Designing a minibinder against a putative sensor histidine kinase

The target was a putative two-component sensor histidine kinase from Actinomycetes, possibly a single domain of it.

Target sequence: MSAPAPNVVLLGGPMPLADQCTRYVDDTESTLKLLVGNAYEHFQPTGEFTEHQGRHLRVFQWIRRTYIAE

Starting minibinder sequence: SLAELLKAAMAEFFRKNPELAPLGPKFHGEMGLDMLEIVRENPGDAEAADRKFKARMEEFVKKHPEFKKHAAMFRVFFYNFARAQQ

All structures and outcomes described here were predicted by computation, and none was verified by measurement.

Round 1 changed the binder's histidine 70 to tyrosine and valine 76 to glutamate, both in helix 4. The variant's predicted grip on the target was far looser than before. His70 had rested against target Glu51 and hydrogen-bonded to its backbone, while Val76 had touched target Cys21. The variant could not be placed reliably, so its contacts were unknown. Burying a charge at position 76 may have been costly, but either swap could have been responsible, and the starting design remained the parent sequence.

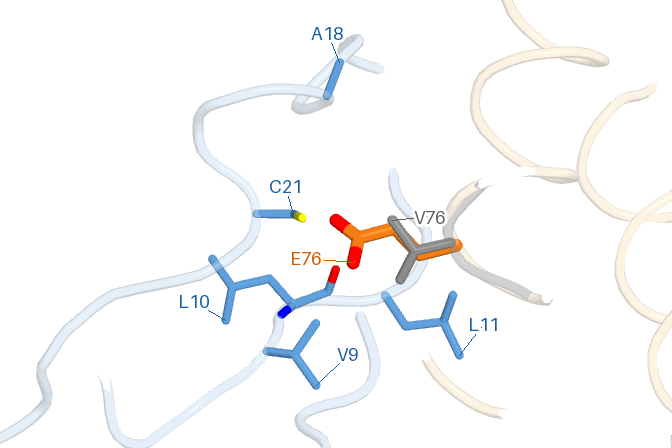
Valine 76 to glutamate is overlaid on the parent's pose near target Leu11, Ala18 and Cys21, with the old side chain gray, the new one orange and target residues blue. Each close-up shows one of several predicted models, with close polar atoms joined by dashes; the description keeps to bonds found in a majority of the models.

Round 2 put glutamate 4 to aspartate into the parent sequence, and modelled binding was essentially unaltered. Neither side chain at this helix 1 position made a lasting contact with the target, so shortening it had little to disturb. The swap was not kept.

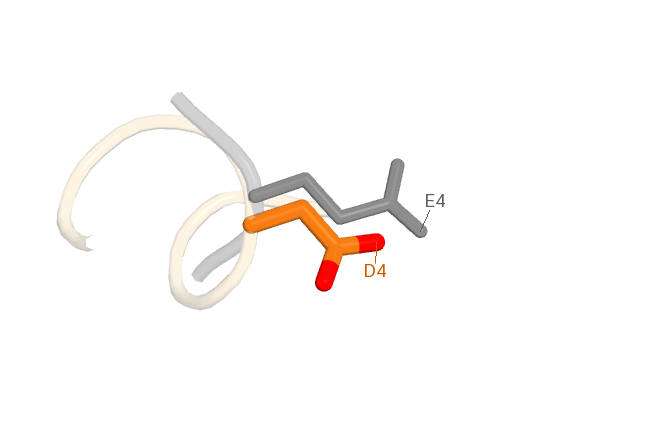
Glutamate 4 to aspartate is shown, with no target residue near enough to draw.

In round 3, the variant with alanine 72 to serine and valine 76 to tryptophan lost much of its predicted affinity. In helix 4, Ala72 had sat against target Thr50 and Val76 against target Cys21, and no dependable binding arrangement emerged once they were replaced. Tryptophan may have been too bulky, or serine too polar, but the effects could not be separated. Both were dropped.

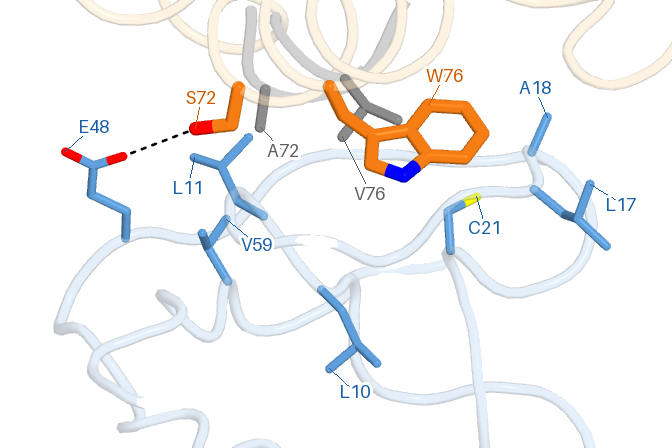
Alanine 72 to serine and valine 76 to tryptophan appear with target Leu11, Ala18, Cys21, Glu48 and Val59.

Round 4 paired glutamate 19 to lysine, in helix 2, with methionine 73 to histidine, in helix 4. The computed effect on binding was strongly unfavorable. Glu19 had leaned on target Gln53 and hydrogen-bonded to its backbone, and Met73 had lain against target His52. The variant's position on the target was uncertain. Either reversing the charge or trading a flexible nonpolar chain for a polar ring could have done the damage, and neither swap was retained.

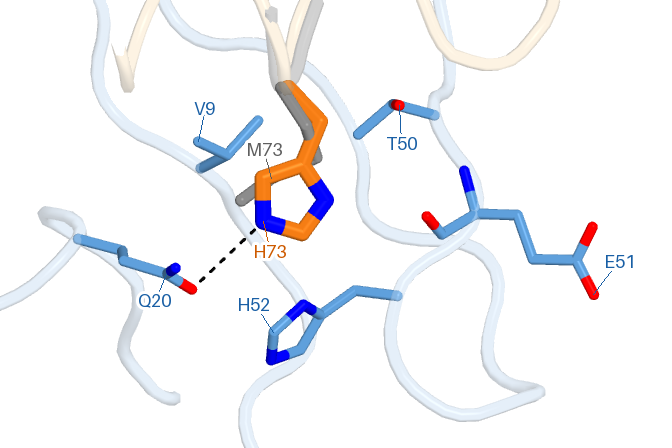
Methionine 73 to histidine is shown beside target Thr50, Glu51 and His52.

Round 5 combined methionine 10 to phenylalanine with arginine 75 to glutamate, and the modelled grip was much looser than the parent's. Met10, in helix 1, had no regular partner on the target, whereas Arg75, in helix 4, had lain against target Leu11. That made the shorter, negative glutamate the likelier culprit, though the paired swaps and the lack of a trustworthy complex left this unproven. The parent sequence stood.

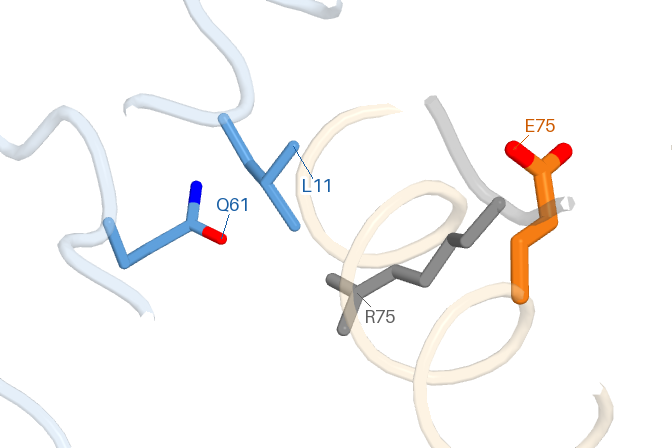
Arginine 75 to glutamate is shown with target Leu11 and Gln61.

Round 6 introduced arginine 75 to proline alone, which severely impaired predicted binding and was discarded. The binder no longer settled convincingly on the target. Proline probably could not replace the long side chain against target Leu11, and because it lacks a backbone amide hydrogen, it may also have distorted helix 4.

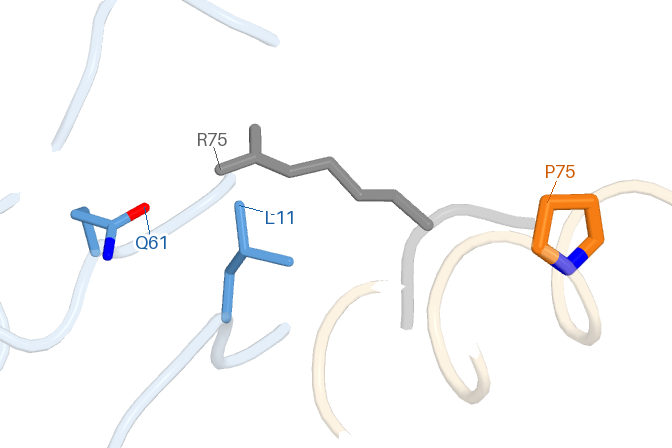
Arginine 75 to proline appears beside target Leu11 and Gln61.

In round 7, the variant with alanine 72 to proline and valine 76 to leucine gained predicted affinity. Where Ala72 had met only target Thr50, Pro72 also nestled against Glu48 and Val59. Leu76 kept valine's contact with target Cys21 and extended to Leu11, although binder Asn80 eased away from target Ala18. Modestly larger nonpolar side chains seemed to fill the surface better, but neither swap could be credited alone. Proline was perhaps tolerated here because it lay nearer the start of helix 4. Both swaps entered the parent sequence.

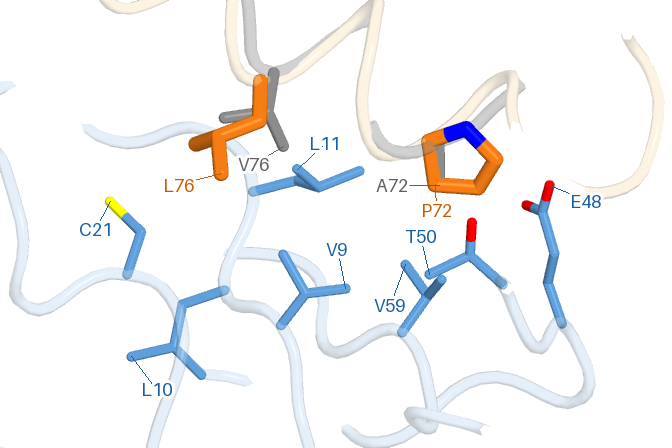
Alanine 72 to proline and valine 76 to leucine are shown among target Leu11, Cys21, Glu48, Thr50 and Val59.

Round 8 tried arginine 75 to glycine with leucine 76 to lysine, and the expected effect on binding was very unfavorable. In the new parent, Arg75 touched target Leu11 and hydrogen-bonded to Gln61, while Leu76 covered target Leu11 and Cys21. No reliable complex was obtained for the variant. Glycine removed a side chain and tends to loosen helices, and lysine brought charge to a nonpolar patch, so either could explain the loss. Both were rejected.

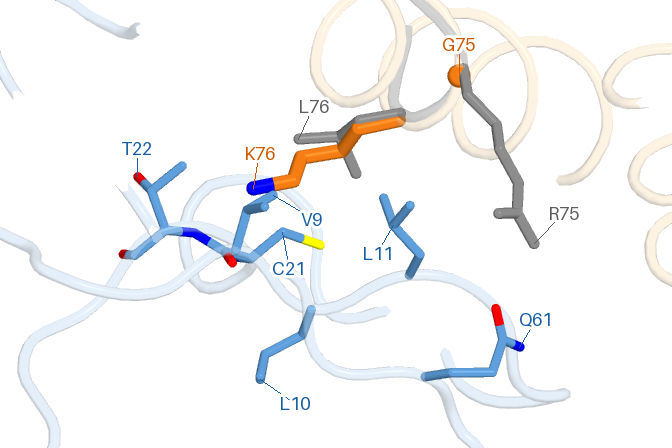
Arginine 75 to glycine and leucine 76 to lysine are overlaid on the parent's pose near target Leu11, Cys21 and Gln61.

Round 9 changed arginine 75 to leucine, and the predicted grip was looser than before. Leucine still reached target Leu11 but could not hydrogen-bond to Gln61. Nearby, binder Pro72 lost target Glu48, binder Tyr79 exchanged its bond to the target Gly13 backbone for contact with Leu11, and binder Arg83 gained a bond to Gly13. Nonpolar contact alone was apparently no substitute for arginine's long stem and polar tip, and arginine stayed.

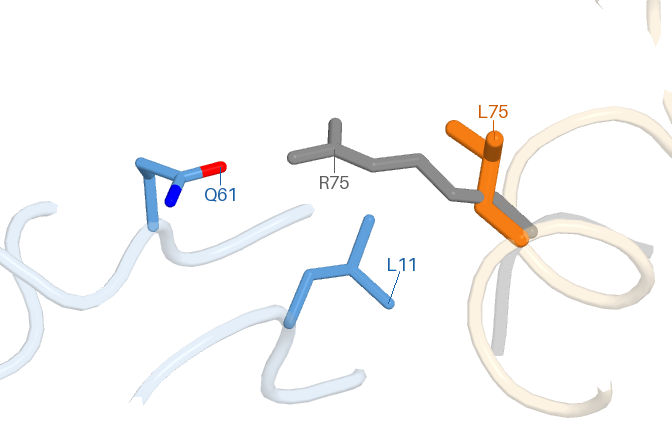
Arginine 75 to leucine is drawn with target Leu11 and Gln61.

In round 10, swapping glutamate 47 to serine in helix 3 left computed binding about the same. Glutamate had only grazed target Gly13 and Pro14, and serine just brushed Gly13, so little seemed to depend on this edge of the interface. The parent sequence was unchanged.

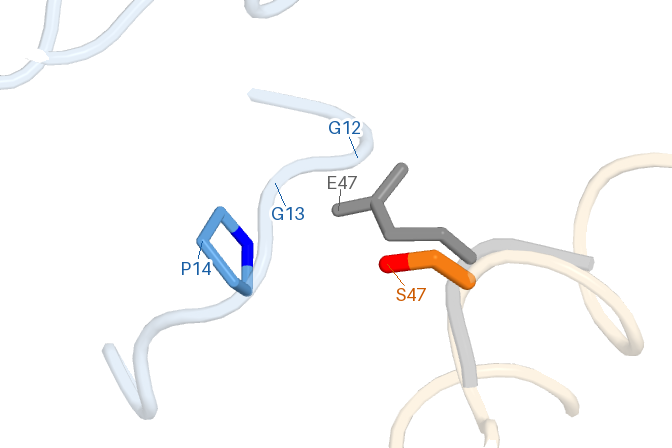
Glutamate 47 to serine is shown near target Gly12, Gly13 and Pro14.

In round 11, the asparagine 80 to leucine variant gained a great deal of predicted affinity. Asn80, in helix 4, had made only glancing contact with target Ala18 and Cys21. Leu80 sat firmly against Ala18, and binder Arg83 picked up a hydrogen bond to the target Gly13 backbone. Leucine probably suited alanine's methyl group better than a polar amide did, and its greater preference for helices may also have helped. The swap was carried forward.

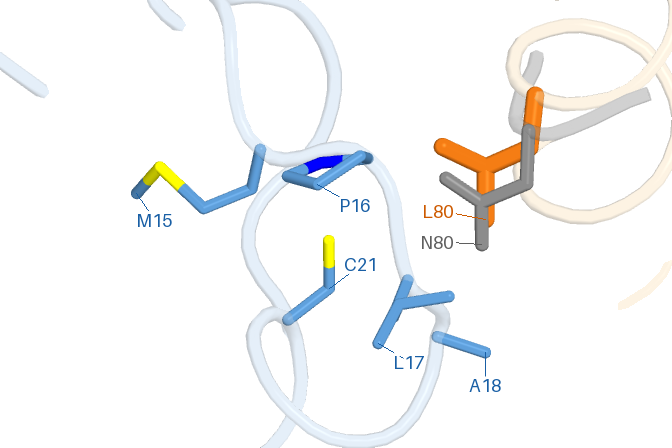
Asparagine 80 to leucine appears with target Pro16, Leu17, Ala18 and Cys21.

Round 12 changed tyrosine 79 to tryptophan, also in helix 4, with a favorable effect on modelled binding. Like tyrosine, tryptophan lay against target Gly12 and hydrogen-bonded to the Gly13 backbone. Glycines leave the main chain exposed, so the broader ring may have covered this loop better while still donating a hydrogen bond. Binder Phe13 and Leu76 also gained contact with target Ala18, while Arg83 lost a bond to the target Met15 backbone. Trp79 joined the parent sequence.

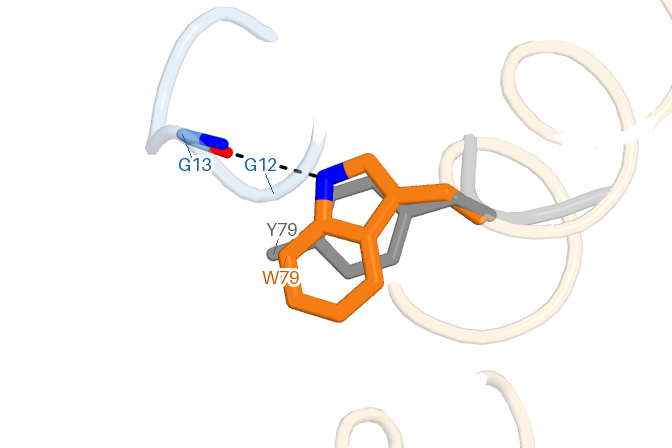
Tyrosine 79 to tryptophan is shown beside target Gly12 and Gly13.

Round 13 changed alanine 8 to glutamate, and the expected grip was neither appreciably tighter nor looser. Neither residue at this helix 1 site engaged the target consistently, which probably explained why the added charge mattered so little. The swap was left behind.

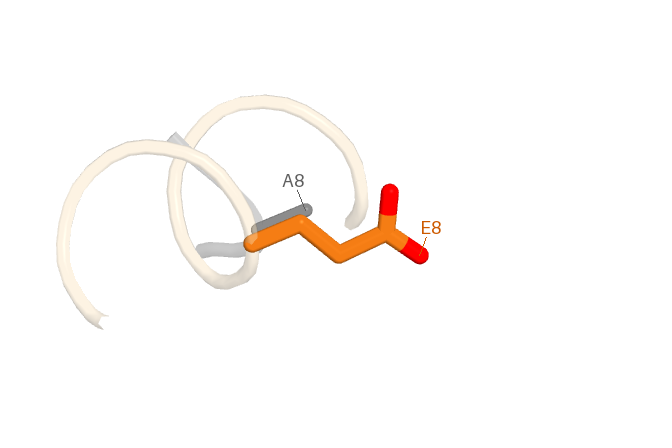
Alanine 8 to glutamate is shown, with no target residue within drawing range.

In round 14, putting arginine 83 to tyrosine into the parent sequence greatly impaired predicted binding. Near the end of helix 4, Arg83 had rested on target Pro14 and hydrogen-bonded to the Gly13 backbone. With tyrosine, the binder's placement became unclear. A rigid ring presumably could not reproduce arginine's flexible reach into the loop, and Arg83 was retained.

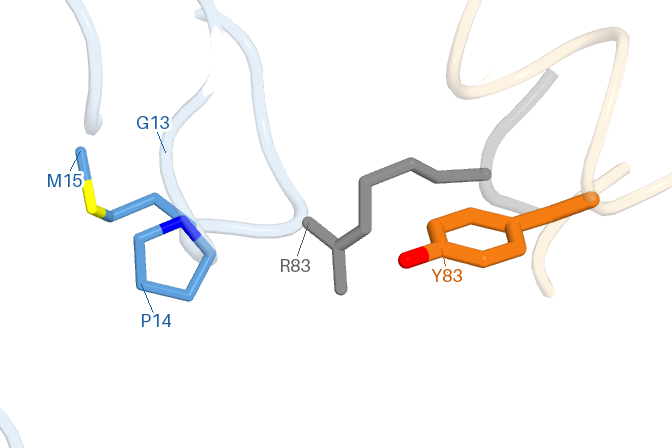
Arginine 83 to tyrosine is overlaid on the parent's pose beside target Gly13, Pro14 and Met15.

In round 15, the lysine 69 to tyrosine variant suffered a large loss of computed affinity. The backbone of this helix 4 residue still hydrogen-bonded to target Thr50 and Glu51, but its packing and salt bridge with Glu51 disappeared. Binder His70 gained contact with Glu51, while Pro72 lost target Glu48, and Phe13 and Leu76 lost target Ala18. The backbone bonds were apparently insufficient without the charge pairing and these other contacts. Lysine stayed.

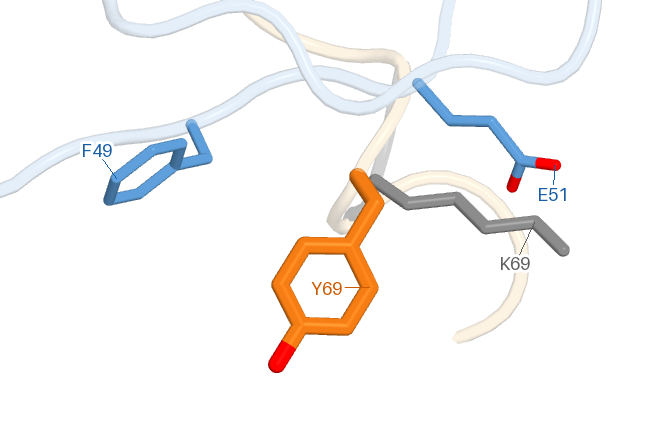
Lysine 69 to tyrosine is drawn with target Phe49 and Glu51.

Round 16 changed glutamate 37 to lysine in helix 2, and the predicted effect on binding was essentially null. Neither side chain held on to the target. Elsewhere, binder Arg83 regained its bond to the target Met15 backbone and Phe13 lost target Ala18, with no evident net consequence. The swap was not adopted.

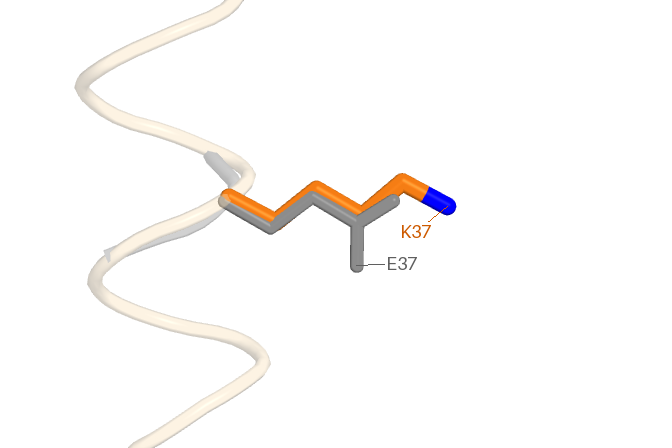
Glutamate 37 to lysine is shown, with no target residue close enough to include.

The best design was therefore the one from round 12, carrying alanine 72 to proline, valine 76 to leucine, tyrosine 79 to tryptophan and asparagine 80 to leucine. It was predicted to bind far better than the starting design, and its interface was modelled with confidence.

Final minibinder sequence: SLAELLKAAMAEFFRKNPELAPLGPKFHGEMGLDMLEIVRENPGDAEAADRKFKARMEEFVKKHPEFKKHAPMFRLFFWLFARAQQ

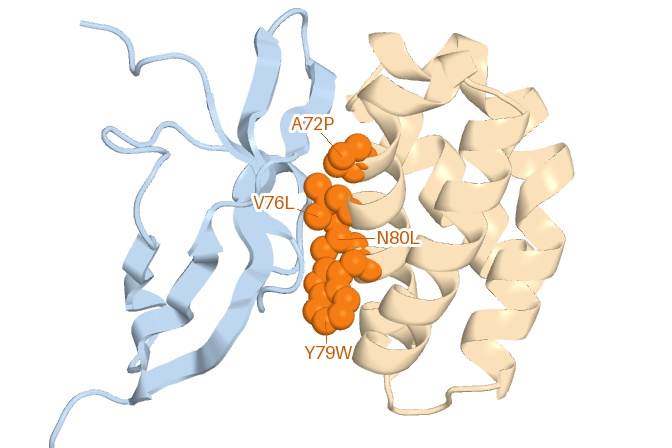
The whole final complex is shown with the target pale blue, the binder pale orange and the side chains that differ from the start as orange spheres.

The predictions favored an interface carried by binder helix 4, with well-fitted nonpolar side chains along it. The clearest case was leucine at 80, against target Pro16 and Ala18. Proline at 72, against target Glu48, Thr50 and Val59, was favored together with leucine at 76, against target Leu11, Ala18 and Cys21. At 79, a broad aromatic ring able to donate a hydrogen bond suited target Gly12 and Gly13.

Around these, the predictions favored keeping long, positively charged side chains: Lys69 for target Glu51, Arg75 for target Leu11 and Gln61, and Arg83 for target Gly13 and Pro14. Binder Phe13, Glu19 and Met73 added contacts, respectively, with target Ala18, Gln53 and the strand bearing Thr50 and His52, though their individual worth was not tested. The swaps to avoid were tyrosine at 69 or 83 and proline or leucine at 75. Charge or great bulk at 76 also looked risky, but only on the evidence of paired swaps. The changes tried at 4, 8, 37 and 47, away from the interface or at its edge, made little predicted difference.